Mutating a minibinder against a Mucorales ORC6 domain

The surface this binder covers is a mostly helical patch of aromatic and aliphatic side chains, with a few polar and charged ones among them. It belongs to an ORC6 second cyclin-like domain-containing protein from Mucorales, and the sequence may represent just one domain.

Target: MSSENPLIHCLDRLHLKDDVQLQQRAEYFQRQLESNVPKKVFNAGPNCKTVLAIHMAFESLSRAGWDNRLAAQLAGCTKRAYENTVSIVRKTLQLQPTVTFESLGVTFGCTIMVSHVQKLWDSFSTAYISQMSGAQRRTAQQELDQPAWKGAVFYTCAKAFGVSEHFICQYIF

Starting binder, 70 residues: MSEFIREFAEALEELLDEMEPEDEEDREEQEILKQELEALLRNGAPPSTLARIIYSALGYFVRRMRRRRR

The binder's first helix lies across the target's Leu120, Thr156, Lys159 and Ala160, while its third runs past Phe124, Tyr128 and Trp149 toward Phe173. Every structure and every change in binding described here is a computational prediction, unconfirmed by measurement. Each design mutates the incumbent, the best binder so far, and is compared with it.

1. Glu7 to Arg with Arg70 to Gln is expected to raise the binder's affinity for the target. In the first helix, Glu7 only grazes the target's Ala160, whereas arginine donates a hydrogen bond to that residue's backbone. Position 70, at the tail, has no lasting contact in either form. The new bond is a plausible cause, though the mutations are not tested separately. Both are carried forward.

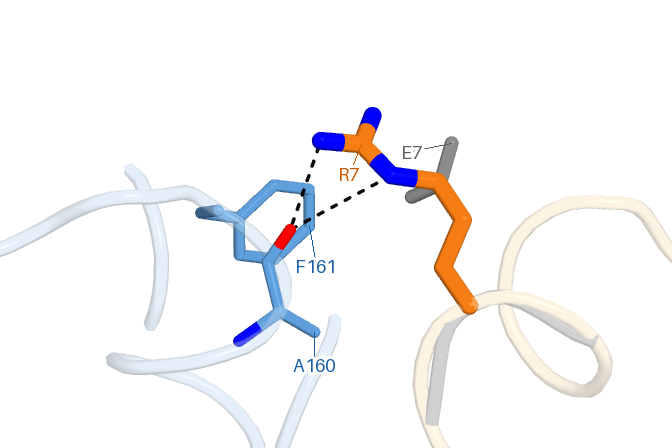
Glu7 to Arg near the target's Ala160 and Phe161, with the old side chain in gray, the new in orange and target residues in blue. The close-ups each come from a single predicted structure, whose polar contacts are dashed; only those that persist from model to model count as bonds in the text.

2. With Ser48 to Ala, the modelled association seems to improve. Either residue, in the binder's third helix, rests against the target's Gln131 and hydrogen bonds to it through the backbone, so the hydroxyl appears dispensable. Alanine's preference for helices may help, as may a salt bridge that appears between the binder's Glu14 and the target's Lys159. Ala48 joins the incumbent.

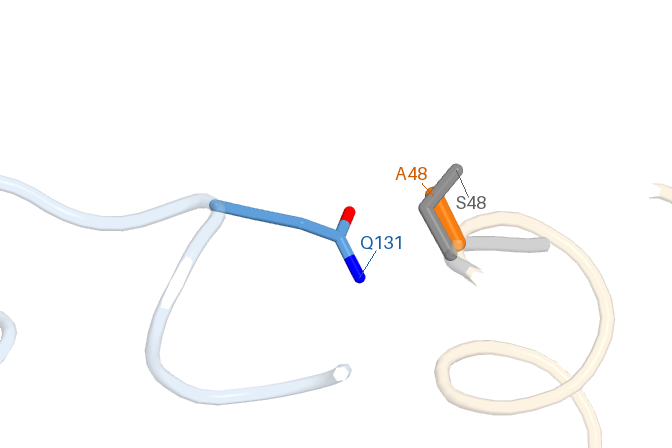
Ser48 to Ala beside the target's Gln131.

3. The variant combining Ala11 to Ile and Phe61 to Val is predicted to be a far weaker binder. In the incumbent, Ala11 sits against the target's Lys159 and Ala160, and Phe61 spans Ala152, Tyr155 and Phe173. The variant cannot be placed reliably on the target, so its contacts are unknown. Both new residues are beta-branched, which can destabilize a helix, but neither can be singled out. The pair is dropped.

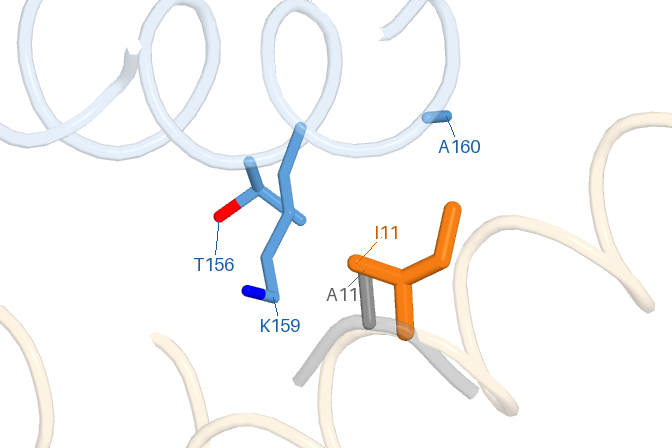
Ala11 to Ile with the target's Thr156, Lys159 and Ala160.

4. Phe4 to Leu with Tyr55 to Phe is expected to leave affinity about intact. Leu4 keeps the target's His116, Leu120 and Phe161 but loses Cys157. Phe55, lacking a hydroxyl, gives up the hydrogen bond to Glu143 while staying among Phe124, Tyr128, Leu144 and Trp149. The binder's Ile5, Phe8 and Leu50 now reach Phe124, perhaps offsetting the losses. The incumbent stays.

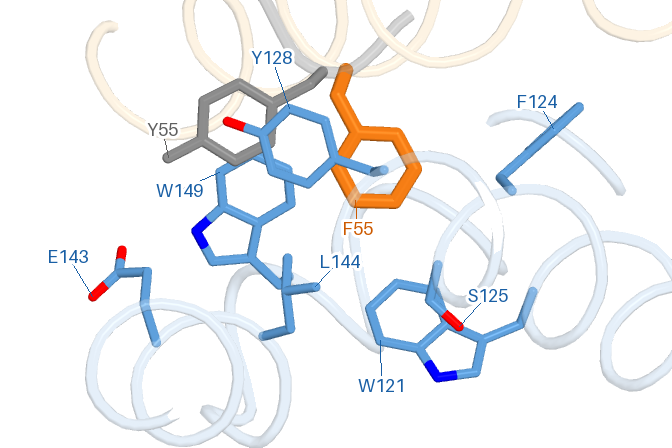
Tyr55 to Phe among the target's Phe124, Tyr128, Glu143, Leu144 and Trp149.

5. With Ala51 to Met and Arg66 to Asn, predicted association deteriorates sharply. Met51 adds the target's Phe124 to alanine's contacts with Ala127 and Tyr128, while the shorter Asn66 loses the hydrogen bond to Gln146. The binder also lets go of Gln131 and Phe173, at opposite ends of its third helix. Extra bulk at 51 may shift that helix, although the lost bond could matter too. Neither mutation is kept.

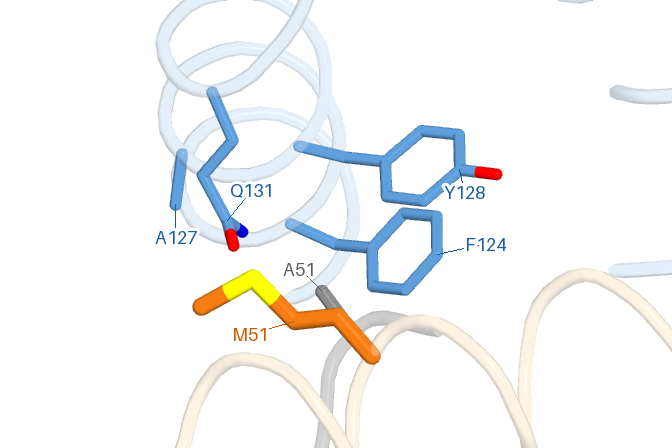
Ala51 to Met near the target's Phe124, Ala127, Tyr128 and Gln131.

6. As a variant of the incumbent, Gly59 to Asp is predicted to bind far more weakly. Gly59, in the third helix, just brushes the target's Trp149. Aspartate makes fuller contact with that ring but brings its negative charge close to Glu143. Repulsion probably outweighs the added contact, and glycine stays.

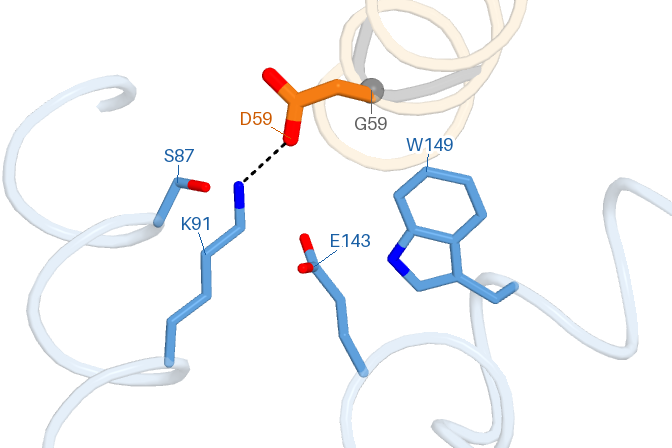
Gly59 to Asp near the target's Glu143 and Trp149, with the old binder overlaid on the new pose.

7. Leu15 to Ile with Tyr55 to His is expected to raise affinity. Ile15 meets the same target residues as leucine: Tyr155, Thr156 and Lys159. His55 loses Leu144 but still nestles against Phe124, Tyr128 and Trp149, keeps the hydrogen bond to Glu143 and adds one to Tyr128. A ring that can both donate and accept hydrogen bonds may suit this partly polar pocket, though Ile15 could contribute. Both mutations are adopted.

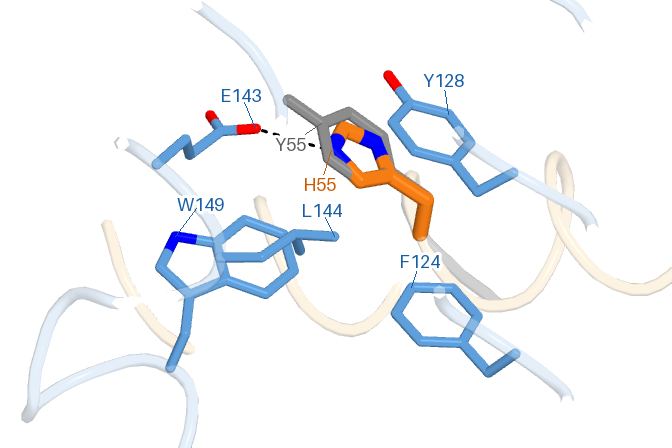
Tyr55 to His among the target's Phe124, Tyr128, Glu143 and Trp149.

8. With Glu28 to Ala, the computed association seems to hold. This position lies in the binder's second helix, and neither residue engages the target, which probably explains the indifference. The incumbent keeps Glu28.

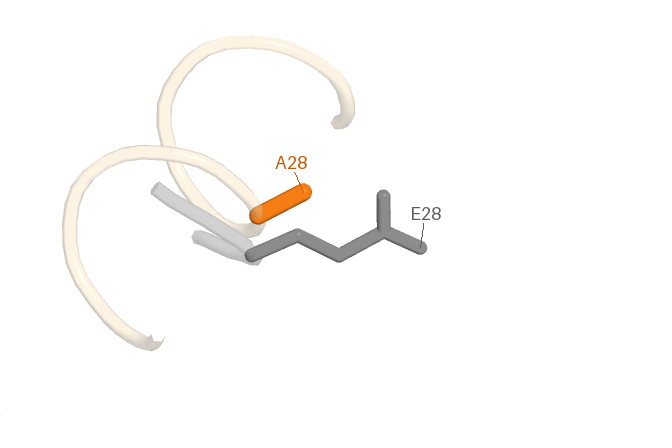
Glu28 to Ala, with no target residue near enough to draw.

9. The design carrying Ala11 to Trp and Arg69 to Gln is a weaker binder in the prediction. Tryptophan trades the target's Lys159 for Leu120, Cys157 and Phe161 while retaining Ala160, and the binder's Phe4 and Arg7 lose touch with Phe161. The large ring may be displacing its neighbors. Gln69 still meets Phe173 but no longer hydrogen bonds to its backbone. Both mutations are discarded.

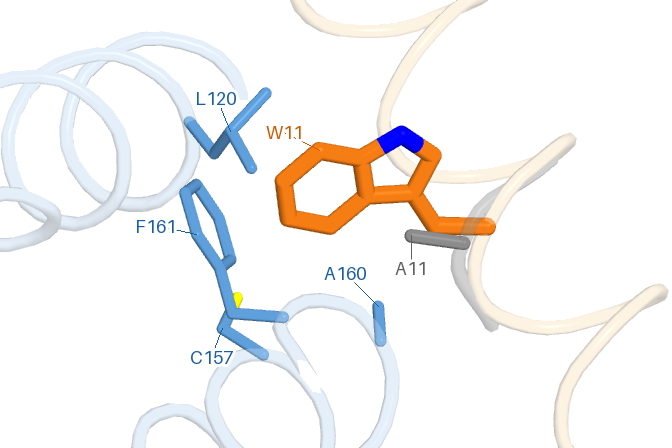
Ala11 to Trp by the target's Leu120, Cys157, Ala160 and Phe161, with the old binder superimposed on the new pose.

10. Glu14 to Lys with Val62 to Phe is expected to lower affinity greatly. Glu14 lies against the target's Lys159, while lysine, now of the same charge, hardly reaches it. Val62 fits against Ala148 and Trp149, but phenylalanine retains only Ala148, and the nearby binder residue Leu58 loses Val153. Charge mismatch, poor fit or both could be responsible. The incumbent is unchanged.

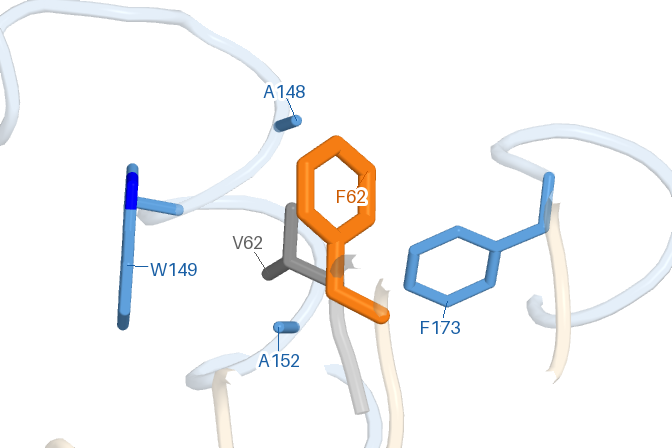
Val62 to Phe near the target's Ala148, Trp149, Ala152 and Phe173.

11. With Phe4 to Thr and Ala11 to Glu, modelled association seems to deteriorate. Glu11 gains a salt bridge to the target's Lys159 and a contact with Thr156. Thr4, however, only skims Leu120, abandoning His116, Cys157 and Phe161. The salt bridge may not repay that loss of hydrophobic cover, or glutamate may itself fit poorly. Neither goes forward.

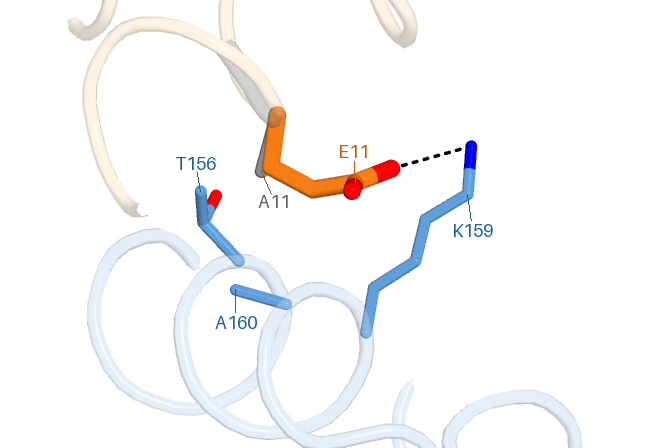
Ala11 to Glu beside the target's Thr156, Lys159 and Ala160, with the old binder laid over the new pose.

12. As a variant of the incumbent, Arg7 to Lys is predicted to be about equally effective. Lysine keeps the positive charge but loses both the hydrogen bond to the target's Ala160 backbone and the contact with Phe161. This casts doubt on the bond as the explanation for design 1, where replacing a negative charge with a positive one may matter more. Arg7 remains.

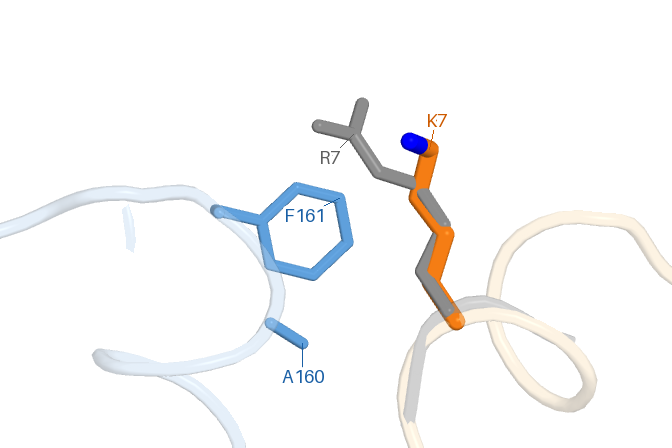
Arg7 to Lys near the target's Ala160 and Phe161.

13. Phe8 to Tyr with Phe61 to Asn is expected to lower affinity sharply. Tyr8 brings a hydroxyl into a largely nonpolar site, keeping the target's Leu120, Thr156 and Cys157 but losing Val153. Small, polar Asn61 leaves Ala152, Tyr155 and Phe173 altogether. Both plausibly weaken hydrophobic packing, and both are dropped.

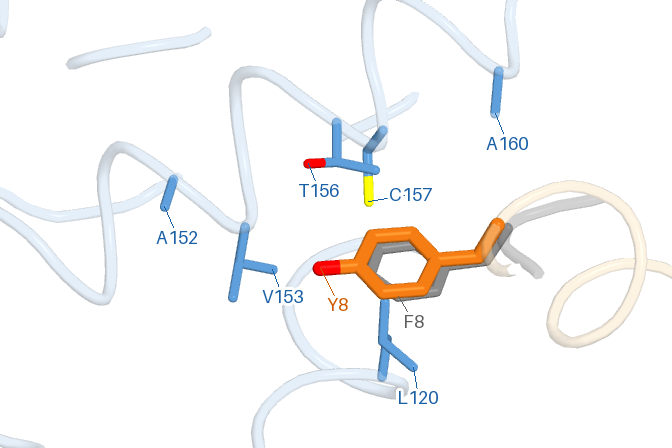
Phe8 to Tyr among the target's Leu120, Val153, Thr156 and Cys157.

14. With Phe4 to Leu and Phe61 to Met, the predicted association improves. Leu4 holds the target's Leu120 and Phe161 but releases His116 and Cys157, and Met61 retains only Ala152. Elsewhere in the binder, Arg69 leaves Phe173 and Leu58 gains Phe124. These mostly reduced contacts do not explain the gain, and neither mutation is tested alone. Both enter the incumbent.

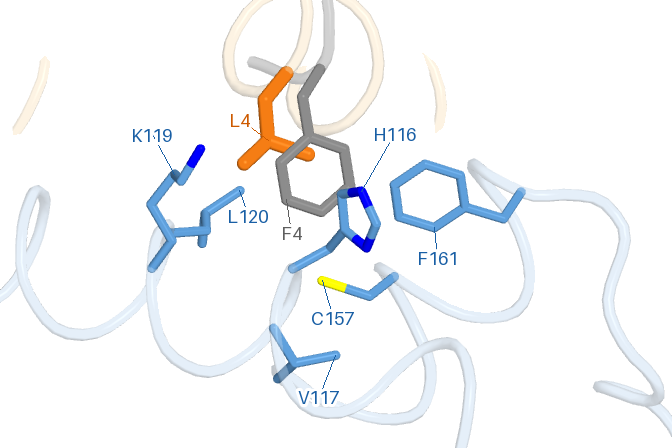
Phe4 to Leu near the target's His116, Leu120, Cys157 and Phe161.

15. The variant with Ala51 to Glu is expected to be a weaker binder. Glutamate keeps the target's Ala127 and Tyr128, reaches Phe124 and hydrogen bonds to Gln131, but the binder's Ala48 loses its own hold on Gln131. Methionine at 51 accompanies a similar loss in design 5, suggesting that this spot has little room for a long side chain. Alanine stays.

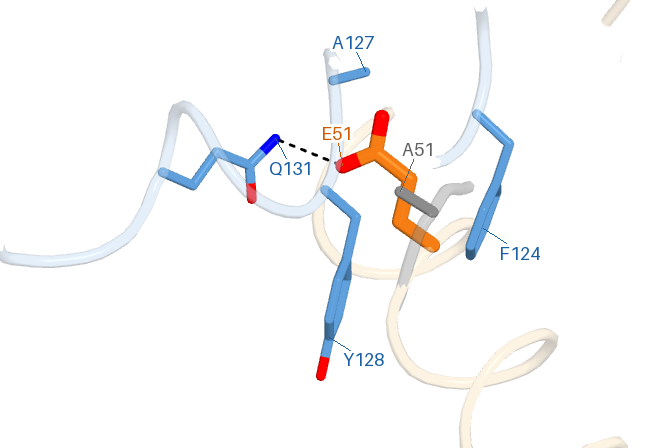
Ala51 to Glu near the target's Phe124, Ala127, Tyr128 and Gln131.

Design 14 is the best overall, with a confidently modelled interface and predicted binding far better than at the start. It carries Phe4 to Leu, Glu7 to Arg, Leu15 to Ile, Ser48 to Ala, Tyr55 to His, Phe61 to Met and Arg70 to Gln.

Final binder: MSELIRRFAEALEEILDEMEPEDEEDREEQEILKQELEALLRNGAPPATLARIIHSALGYMVRRMRRRRQ

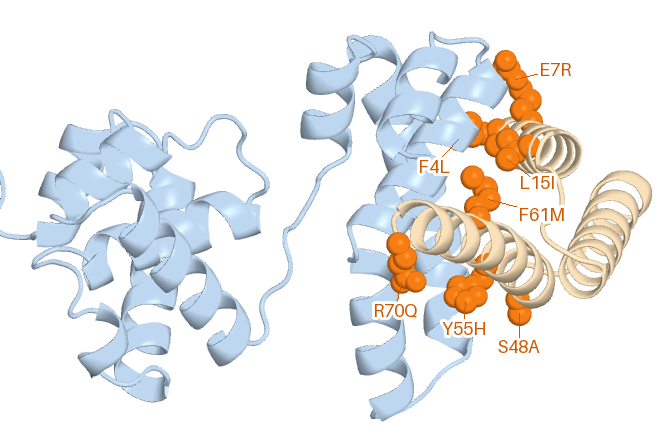
The final complex, with the target in pale blue, the binder in pale orange and side chains that differ from the start as orange spheres.

Against this target, the predictions favor a hydrophobic face on two binder helices, with polar contacts around it. On the first helix, that means Leu or Phe at 4 and Phe at 8 over the target's Leu120, a small Ala11, and Leu12 and Ile15 against Thr156. Arg or Lys suits position 7, and acidic residues at 14 and 18 complement the target's Lys159.

On the binder's third helix, they favor alanine at 48 and 51, and a ring at 55, with histidine in the best design bonding to the target's Tyr128 and Glu143. Ile54, Leu58 and Val62 cover the stretch from Phe124 to Trp149, a sizeable nonpolar residue such as Met at 61 meets Ala152, and Met65 and Arg66 reach Phe173 and Gln146 respectively.

The clearest things to avoid are acidic residues at binder positions 51 and 59, each unfavorable on its own. Paired mutations also caution, less firmly, against enlarging 11, 51 or 62, placing Thr at 4, Tyr at 8 or Lys at 14, and shortening 61 or 66 to residues as small as valine or asparagine.